The target was the gammaproteobacterial ribosomal silencing factor RsfS: MQIDALKTLVIEALEDVKANDITMLDVSRLTSVTDWMVVASGTSSRHISALANSVITAAKENGVPPLGVEGENGADWVLVDLGDLVVHLMLPQTRELYDLERLWADLPTDSTDVGAGECAEDGAEEVGEEVKA

The starting binder was an antibody Fv: VH: QVQLVQSGAEVKKPGASVKVSCKASGYTFTDSLFHWVRQAPGQGLEWMGRIMVLLGDIKYAPRLQDRVTMTRDTSTSTVYMELSSLRSEDTAVYYCARLLLPYPELLYWGQGTTVTVSS VL: DVVMTQSPLSLPVTLGQPASISCKSSQSVLHSHGINALNWFQQRPGQSPRRLIYEASNRDSGVPDRFSGSGSGTDFTLKISRVEAEDVGVYYCMQILQIPETFGQGTRLEIK

The two are predicted to dock like this:
């Protein structure tokens, strides 16, 4: 599956279960392990489980079975590894505490053109270079 | 089984640098947040910084940021902490600690590395 | 920096009796949505630190349930319901809300 189709698949799966604050980050210049990191919030551990199941089911139905799923049932944080895209599902407070997306304050948001196949900008590297040695 | 093995003890002169390694095993290396913590003899714990392995995101303690460098090497599953311009007050045991993402309840520690700075 | 102040600094306890350690922060360590960014650590003699409690009240994996944490904002407590011989060591609180993350000065627990 092309990465743009995978991104759309994941966003739609999260929106179907009413995920909060979906952020998509192009991390391809920061690591060779994956290309995109998606961070989204649920309102409860039950909601996070439902979000994870929606993403897993949608990915499997479209020929992209997850490479791994980490997190306990009823957990406040779940990680779904789809290979070229990794999904972090977190309670809002856990998301703020661990601050996984702060590095990319300069990244284009998902609102710039999620479905167009052109990720307008790889801003993640700028934040890492500016604040880190 | 998750393990962290740190490099051996070091004796350094003032003005030198030291690089401490922390080799990790037993879990996906890139799903980790590593902390470095040091402890001077007879003293408490001091947080030095953290690195998120997947992305290479680093936060340094501001007091040390001019002298500390944290890096990771995914090919060897190893994180490093390098401290330059060593002073006698840098004599301490240096610890790495590994938080397994997404498991906030799973924090593992290295055995510690003694660094002695003496003139 | 957020200053973490522990009391007492030395805590002799009779084996099998409860122990209580106080930690106060110079600023609130309460995140939005009600999470307290406060950890507790144990360091046994000659060993690496071990985290006992994260987010003020959650036990780490493998930590016995005789350890419990409570408190919010600026005032936190670690309790050991029945002290055992292996509990001898130094206990630290740590805030992780602000950079630099900071530890308390430590409380040395000893068996009388």
């Amino acid at each position: 599956m092309q990465i743009d189709a995978l991104k759309t698949l994941v966003i739609e799966a999260l929106e179907d279960v009413k995920a909060n604050d979906i952020t998509m980050l192009d991390v391809s210049r920061l690591t060779s392990v994956t290309d995109w990191m998606v961070v989204a919030s649920g309102t409860s551990s039950r909601h996070i489980s439902a979000l994870a199941n929606s993403v897993i089911t949608a990915a499997k139905e479209n020929g992209v079975p997850p490479l791994g799923v980490e997190g306990e049932n009823g957990a406040d944080w779940v990680l779904v590894d789809l290979g070229d895209l990794v999904v972090h599902l977190m309670l809002p407070q856990t998301r703020e505490l661990y601050d996984l997306e702060r590095l990319w304050a300069d990244l284009p948001t998902d609102s710039t053109d999620v479905g167009a196949g052109e990720c307008a900008e790889d801003g993640a590297e700028e934040v890492g270079e500016e604040v880190k040695a | 089984q998750v393990q962290l093995v740190q490099s051996g003890a070091e004796v350094k002169k003032p003005g030198a640098s030291v690089k401490v390694s922390c080799k990790a095993s037993g879990y996906t290396f890139t799903d980790s947040l590593f902390h470095w913590v040091r402890q001077a003899p007879g003293q408490g714990l001091e947080w030095m910084g953290r690195i998120m392995v997947l992305l290479g995101d680093i936060k340094y303690a501001p007091r040390l940021q001019d002298r500390v460098t944290m890096t990771r090497d995914t090919s060897t599953s190893t994180v490093y902490m390098e401290l330059s311009s060593l002073r006698s007050e840098d004599t301490a045991v240096y610890y790495c600690a590994r938080l397994l993402l997404p498991y906030p309840e799973l924090l593992y520690w290295g055995q510690g590395t003694t660094v002695t700075v003496s003139s | 920096d957020v200053v973490m102040t522990q009391s007492p600094l030395s805590l002799p306890v009779t084996l099998g009796q409860p122990a209580s350690i106080s930690c106060k922060s110079s600023q609130s360590v309460l995140h939005s949505h009600g999470i307290n960014a406060l950890n507790w650590f144990q360091q046994r003699p000659g060993q690496s630190p071990r985290r006992l409690i994260y987010e003020a009240s959650n036990r780490d994996s493998g930590v016995p349930d005789r350890f419990s944490g409570s408190g919010s904002g600026t005032d936190f407590t670690l309790k050991i319901s029945r002290v055992e011989a292996e509990d001898v060591g130094v206990y630290y609180c740590m805030q992780i809300l602000q950079i630099p993350e900071t530890f308390g000065q430590g409380t040395r627990l000893e068996i009388k």

Binder residues carry the prefix H: (heavy chain) or L: (light chain) and are numbered sequentially along each chain; target residues have no prefix. In the starting model, CDR-H1 and CDR-H3 met a strand surface around Glu70, Trp77 and Leu79. CDR-H2 lay against the loop from Thr31 to Thr34 and nearby hydrophobic residues, while CDR-L1 faced the helix bearing Gln93, Glu96 and Leu97.

All structures and outcomes here were computed, and none was measured. Each mutant was made from, and compared with, the best design so far, called the reference.

The first mutant carried L:His33→Asp in CDR-L1, where the histidine had rested against Pro92 and Gln93. Under this replacement, predicted binding was far worse. No reliable pose emerged, but a plausible cause was repulsion between the new carboxylate and nearby Glu96. The starting design remained the reference.

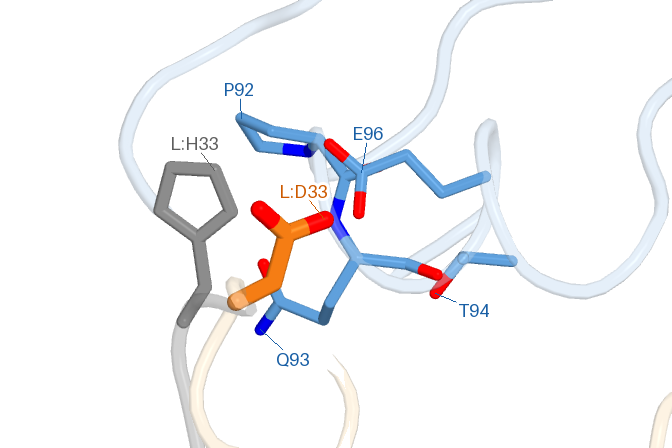
L:His33→Asp is overlaid on the reference pose, with the old side chain gray, the new one orange, and target residues Pro92, Gln93 and Glu96 blue. In every panel, a dashed line is a polar contact in that particular model; some don't hold up in repeat predictions, and the text doesn't count them.

The pair H:Leu101→Met/H:Pro102→Trp altered CDR-H3, where the leucine had touched Trp77 and the proline had nestled against Glu70, Trp77, Val78 and Leu79. Should the binder carry both, the prediction ran, its affinity would fall steeply. The mutant could not be placed with confidence and was set aside. An indole may have been too bulky for the proline's niche, although the effects of the two replacements could not be separated.

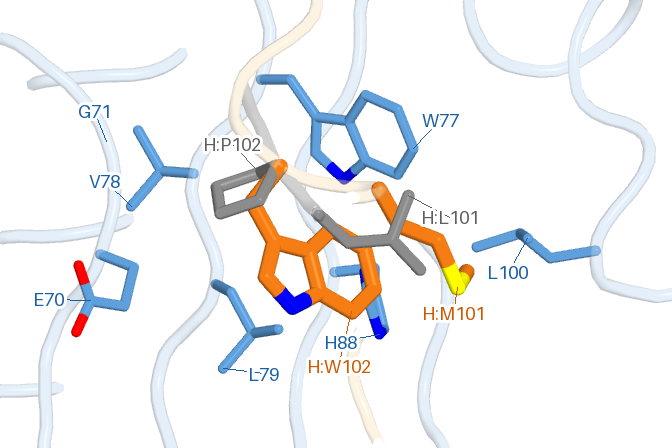
H:Leu101→Met/H:Pro102→Trp is overlaid on the reference pose near Glu70, Trp77, Val78 and Leu79.

In CDR-H2, H:Leu54→Ser replaced a residue that had contacted Thr31, Val33 and Thr34 and hydrogen-bonded to Thr31 through its backbone. The verdict on this mutant was that it bound far worse in the prediction, and leucine was retained. Its pose was uncertain, but a small, polar serine probably could not cover the methyl groups of this target loop.

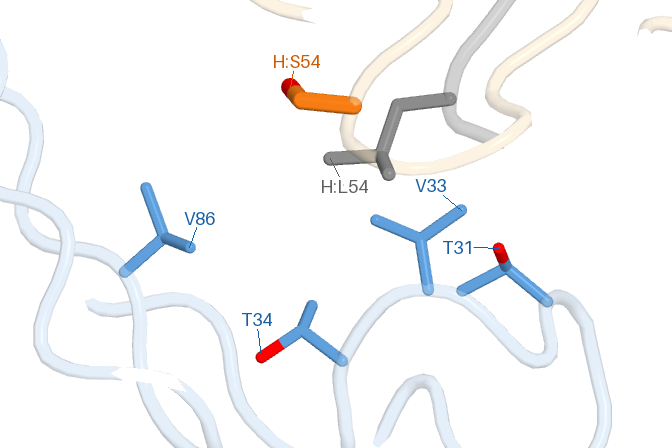
H:Leu54→Ser is shown with Thr31, Val33, Thr34 and Val86.

H:Tyr27→Arg/H:Pro102→Leu changed a CDR-H1 tyrosine that had leaned on Glu70, together with the proline on the strand surface. This mutant was one to drop, with far weaker computed binding. No trustworthy model of the complex resulted. Losing the proline ring may have loosened CDR-H3, but the arginine could also have been responsible.

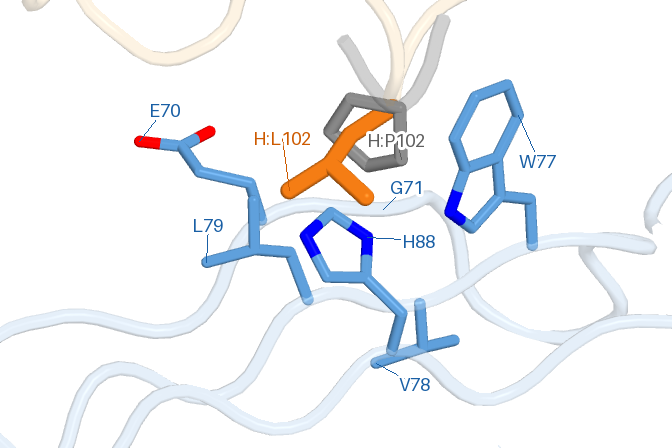
H:Pro102→Leu is overlaid on the reference pose beside Glu70, Trp77, Val78 and Leu79.

H:Tyr103→Arg exchanged a CDR-H3 residue that had lain against Glu70 and Gly71, hydrogen-bonding to the former and to the backbone of the latter. With arginine there, modelled binding was much poorer, and the tyrosine stayed. The new contacts could not be established. Apparently a charge complementary to Glu70 was no substitute for a flat ring and well-placed hydrogen bonds.

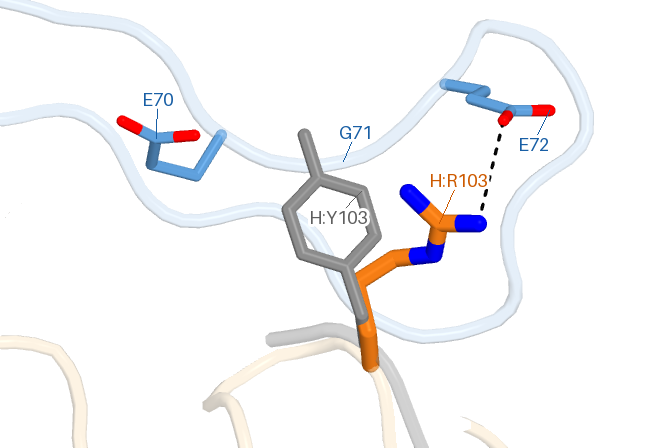
H:Tyr103→Arg is shown with Glu70, Gly71 and Glu72.

In CDR-H1, H:Asp31→Tyr replaced an aspartate that had touched Leu79. Were the binder to carry this tyrosine, its affinity was expected to rise. The pose shifted, and the ring lay against Glu70, Leu79 and Asp81, with a hydrogen bond to Asp81. The gain probably came from covering more of the strand surface while removing a negative charge from an acidic neighborhood. This mutant became the reference.

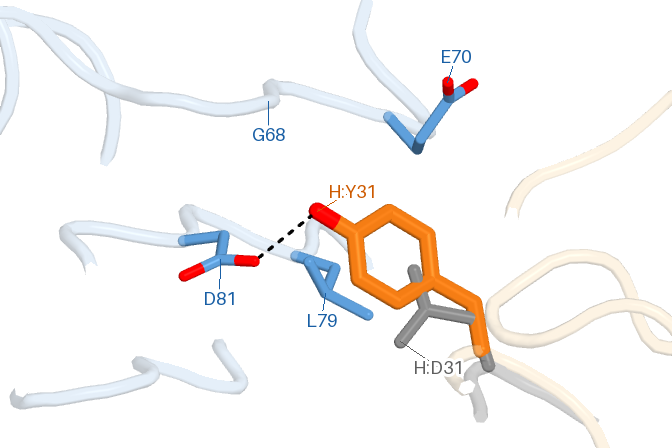
H:Asp31→Tyr is shown with Gly68, Glu70, Leu79 and Asp81.

L:His31→Leu changed a CDR-L1 histidine that, in the new reference, had contacted Glu96 and hydrogen-bonded to it. Here the result was far better predicted binding. Leucine gave up the hydrogen bond but touched both Glu96 and Leu97, suggesting that nonpolar contact with this helix was worth more than the polar bond. The replacement was carried forward.

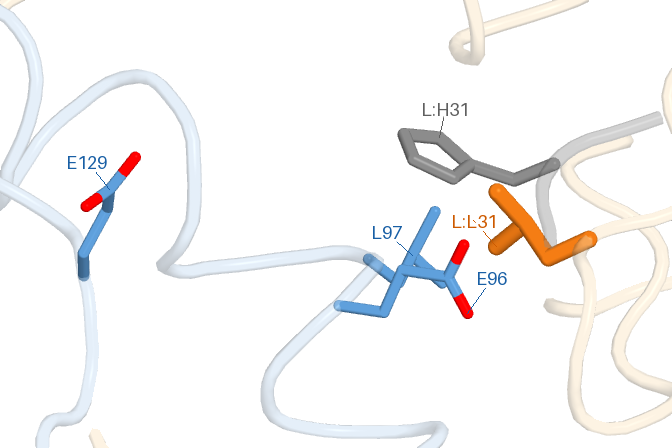
L:His31→Leu is shown with Glu96, Leu97 and Glu129.

H:Leu54→Met/L:His33→Gly involved both chains. The leucine had rested on Val33 and Thr34 with its backbone bonded to Thr31, and the histidine had touched Pro92 and Gln93 and hydrogen-bonded to Glu96. This mutant was one to keep: its computed binding was better, and it became the reference.

Methionine preserved the leucine's contacts and also reached Val86, while glycine bonded to Glu96 through its backbone. Elsewhere, framework residue H:Arg72 gained a hydrogen bond to Thr31, and H:Leu99 lost contact with Tyr98. Either the longer hydrophobic side chain or the more flexible CDR-L1 backbone could have helped, since neither was tested alone.

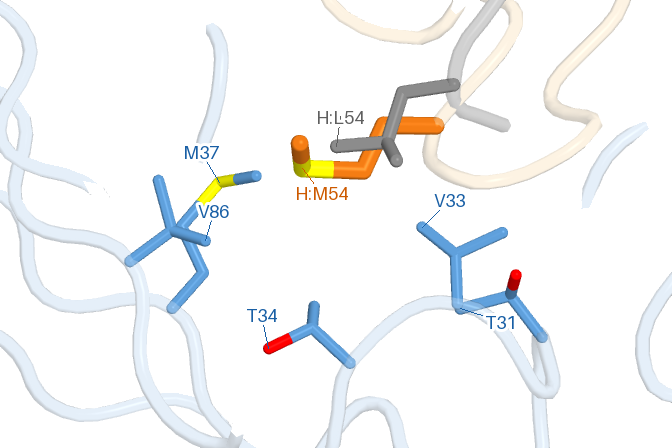
H:Leu54→Met is shown with Thr31, Val33, Thr34, Met37 and Val86.

L:Ser32→Thr added a methyl group to a CDR-L1 residue whose backbone and side chain had both hydrogen-bonded to Glu96. Under this replacement, predicted binding was essentially unaffected. The pose shifted but the bonds persisted, presumably because threonine offered an equivalent hydroxyl group. The reference kept its serine.

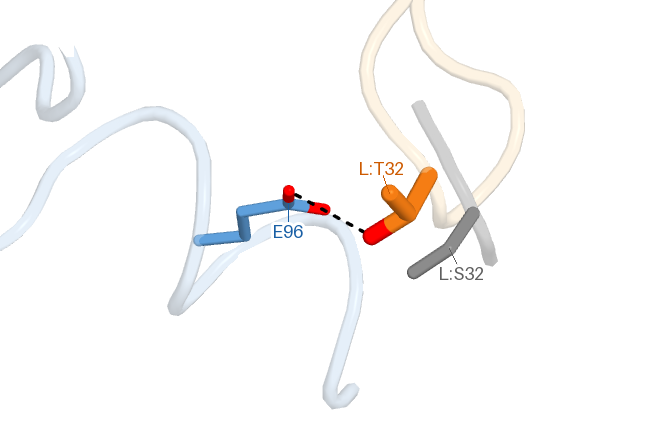
L:Ser32→Thr is shown beside Glu96.

H:Tyr31→Leu exchanged the ring that had spanned Glu70, Leu79 and Asp81 and bonded to Asp81. Should the binder carry leucine instead, the calculation indicated, its affinity would fall sharply. Leucine touched only Leu79, and H:Met54 lost its hold on Thr31, Val33 and Val86. New contacts from H:Leu55 and H:Arg72 to Leu30, and from H:Leu99 to Tyr98, did not compensate. The position seemed to need the reach and hydroxyl of tyrosine, which was retained, more than hydrophobicity alone.

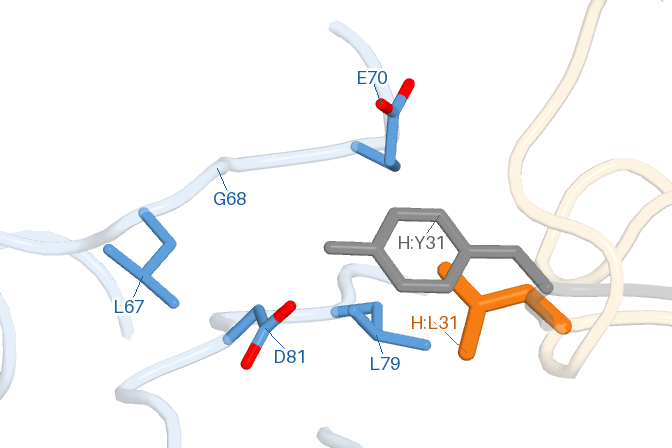
H:Tyr31→Leu is shown with Leu67, Glu70, Leu79 and Asp81.

H:Met54→Ser shortened the side chain that had reached Val33, Thr34 and Val86. The verdict was much weaker modelled binding, so methionine stayed. In a shifted pose, serine kept only the backbone hydrogen bond to Thr31, although H:Met52 gained contact with Leu100. Together with the earlier serine mutant, this implied that the position depended on nonpolar bulk.

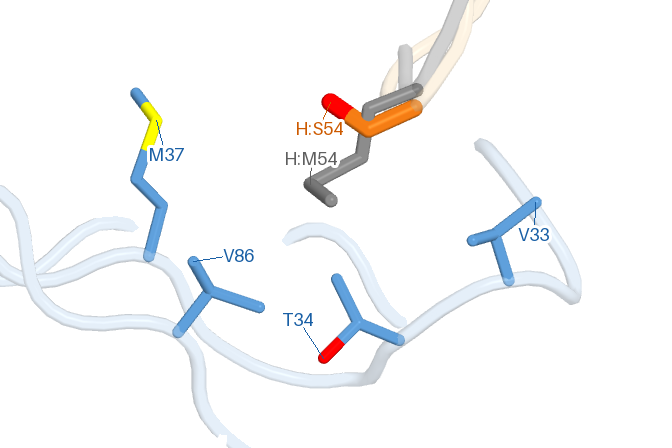
H:Met54→Ser is shown with Val33, Thr34, Met37 and Val86.

H:Pro102→Val changed, on its own, the proline that had sat against Glu70, Trp77, Val78 and Leu79. This mutant was one to discard, being predicted to bind far worse. Valine touched Glu70, Gly71 and Trp77 but missed Val78 and Leu79. As the pose moved, H:Tyr31 lost its packing against Asp81, H:Met54 left Thr34, and H:Arg72 lost its bond to Thr31, while H:Leu33 met Tyr98 and H:Met52 met Leu100. Because valine is close to proline in size, the ring's shape and backbone constraint probably mattered, a reading consistent with the tryptophan and leucine mutants.

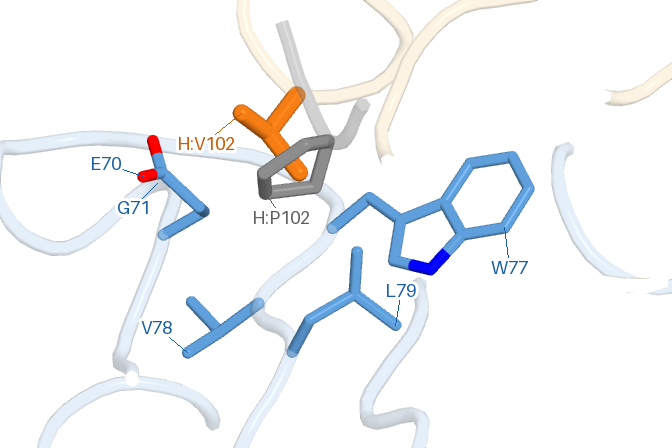
H:Pro102→Val is shown with Glu70, Gly71, Trp77, Val78 and Leu79.

In CDR-H1, H:His35→Phe replaced a histidine that had touched the target's C-terminal Ala133 and hydrogen-bonded to its backbone. With phenylalanine there, computed binding was about the same, and the reference stood. The new ring made no persistent contact with the target, so the interaction with this possibly mobile chain end had probably contributed little.

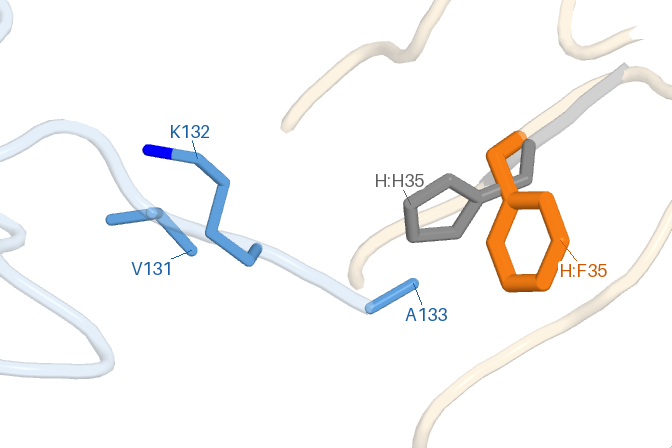
H:His35→Phe is shown with Val131, Lys132 and Ala133.

H:Asp57→Asn/L:Gln98→His changed a CDR-H2 aspartate that had touched Leu103 and a CDR-L3 glutamine with no lasting target contact. Were the binder to carry both, its affinity was expected to hold roughly steady. The pose shifted; asparagine stayed against Leu103 and added a hydrogen bond to its backbone, H:Arg50 also reached Leu103, and the histidine found no stable partner on the target. The contacts did not explain why these additions brought no gain, and neither replacement was adopted.

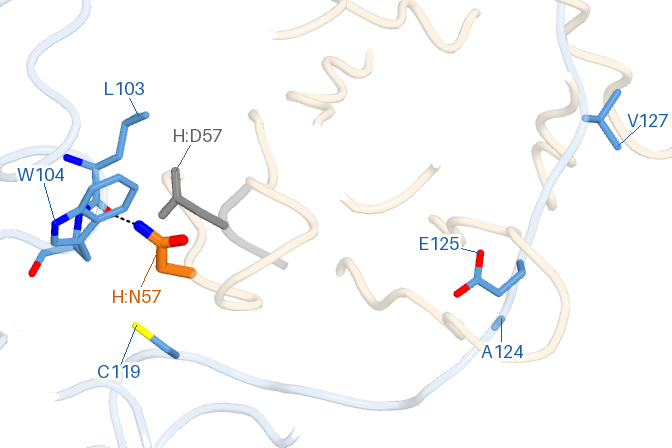
H:Asp57→Asn is shown with Leu103, Trp104, Ala124 and Val127.

The best design overall carried H:Asp31→Tyr/H:Leu54→Met/L:His31→Leu/L:His33→Gly and was predicted to bind far better than the starting Fv.

Its sequence was: VH: QVQLVQSGAEVKKPGASVKVSCKASGYTFTYSLFHWVRQAPGQGLEWMGRIMVMLGDIKYAPRLQDRVTMTRDTSTSTVYMELSSLRSEDTAVYYCARLLLPYPELLYWGQGTTVTVSS VL: DVVMTQSPLSLPVTLGQPASISCKSSQSVLLSGGINALNWFQQRPGQSPRRLIYEASNRDSGVPDRFSGSGSGTDFTLKISRVEAEDVGVYYCMQILQIPETFGQGTRLEIK

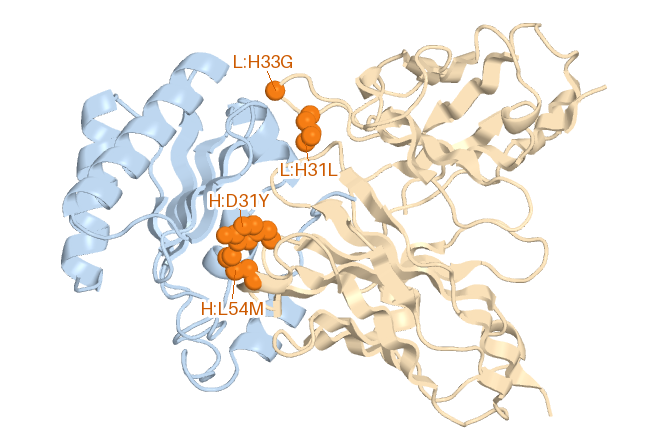
The whole final complex is shown with the target pale blue, the binder pale orange, and the side chains that differ from the start as orange spheres.

On the strand surface of RsfS, the predictions favored tyrosine at H:31 to cover Leu79 and bond to Asp81, proline at H:102 to fit against Trp77 through Leu79, and tyrosine at H:103 to engage Glu70 and Gly71. Near Val33 and Thr34, they favored a sizable nonpolar side chain at H:54, either leucine or methionine. At the helix, they favored leucine at L:31 against Glu96 and Leu97, and accepted serine or threonine at L:32 as a partner for Glu96. Glycine at L:33 was supported only in combination with methionine at H:54.

The predictions disfavored aspartate at H:31 or L:33, both near target carboxylates, as well as leucine at H:31, serine at H:54, arginine at H:103, and every mutant that lacked H:Pro102. They were largely indifferent to a hydrogen bond lost at Ala133 or gained at Leu103. Above all, they favored close-fitting nonpolar and aromatic side chains, with uncharged hydrogen-bond donors facing the target's acidic residues.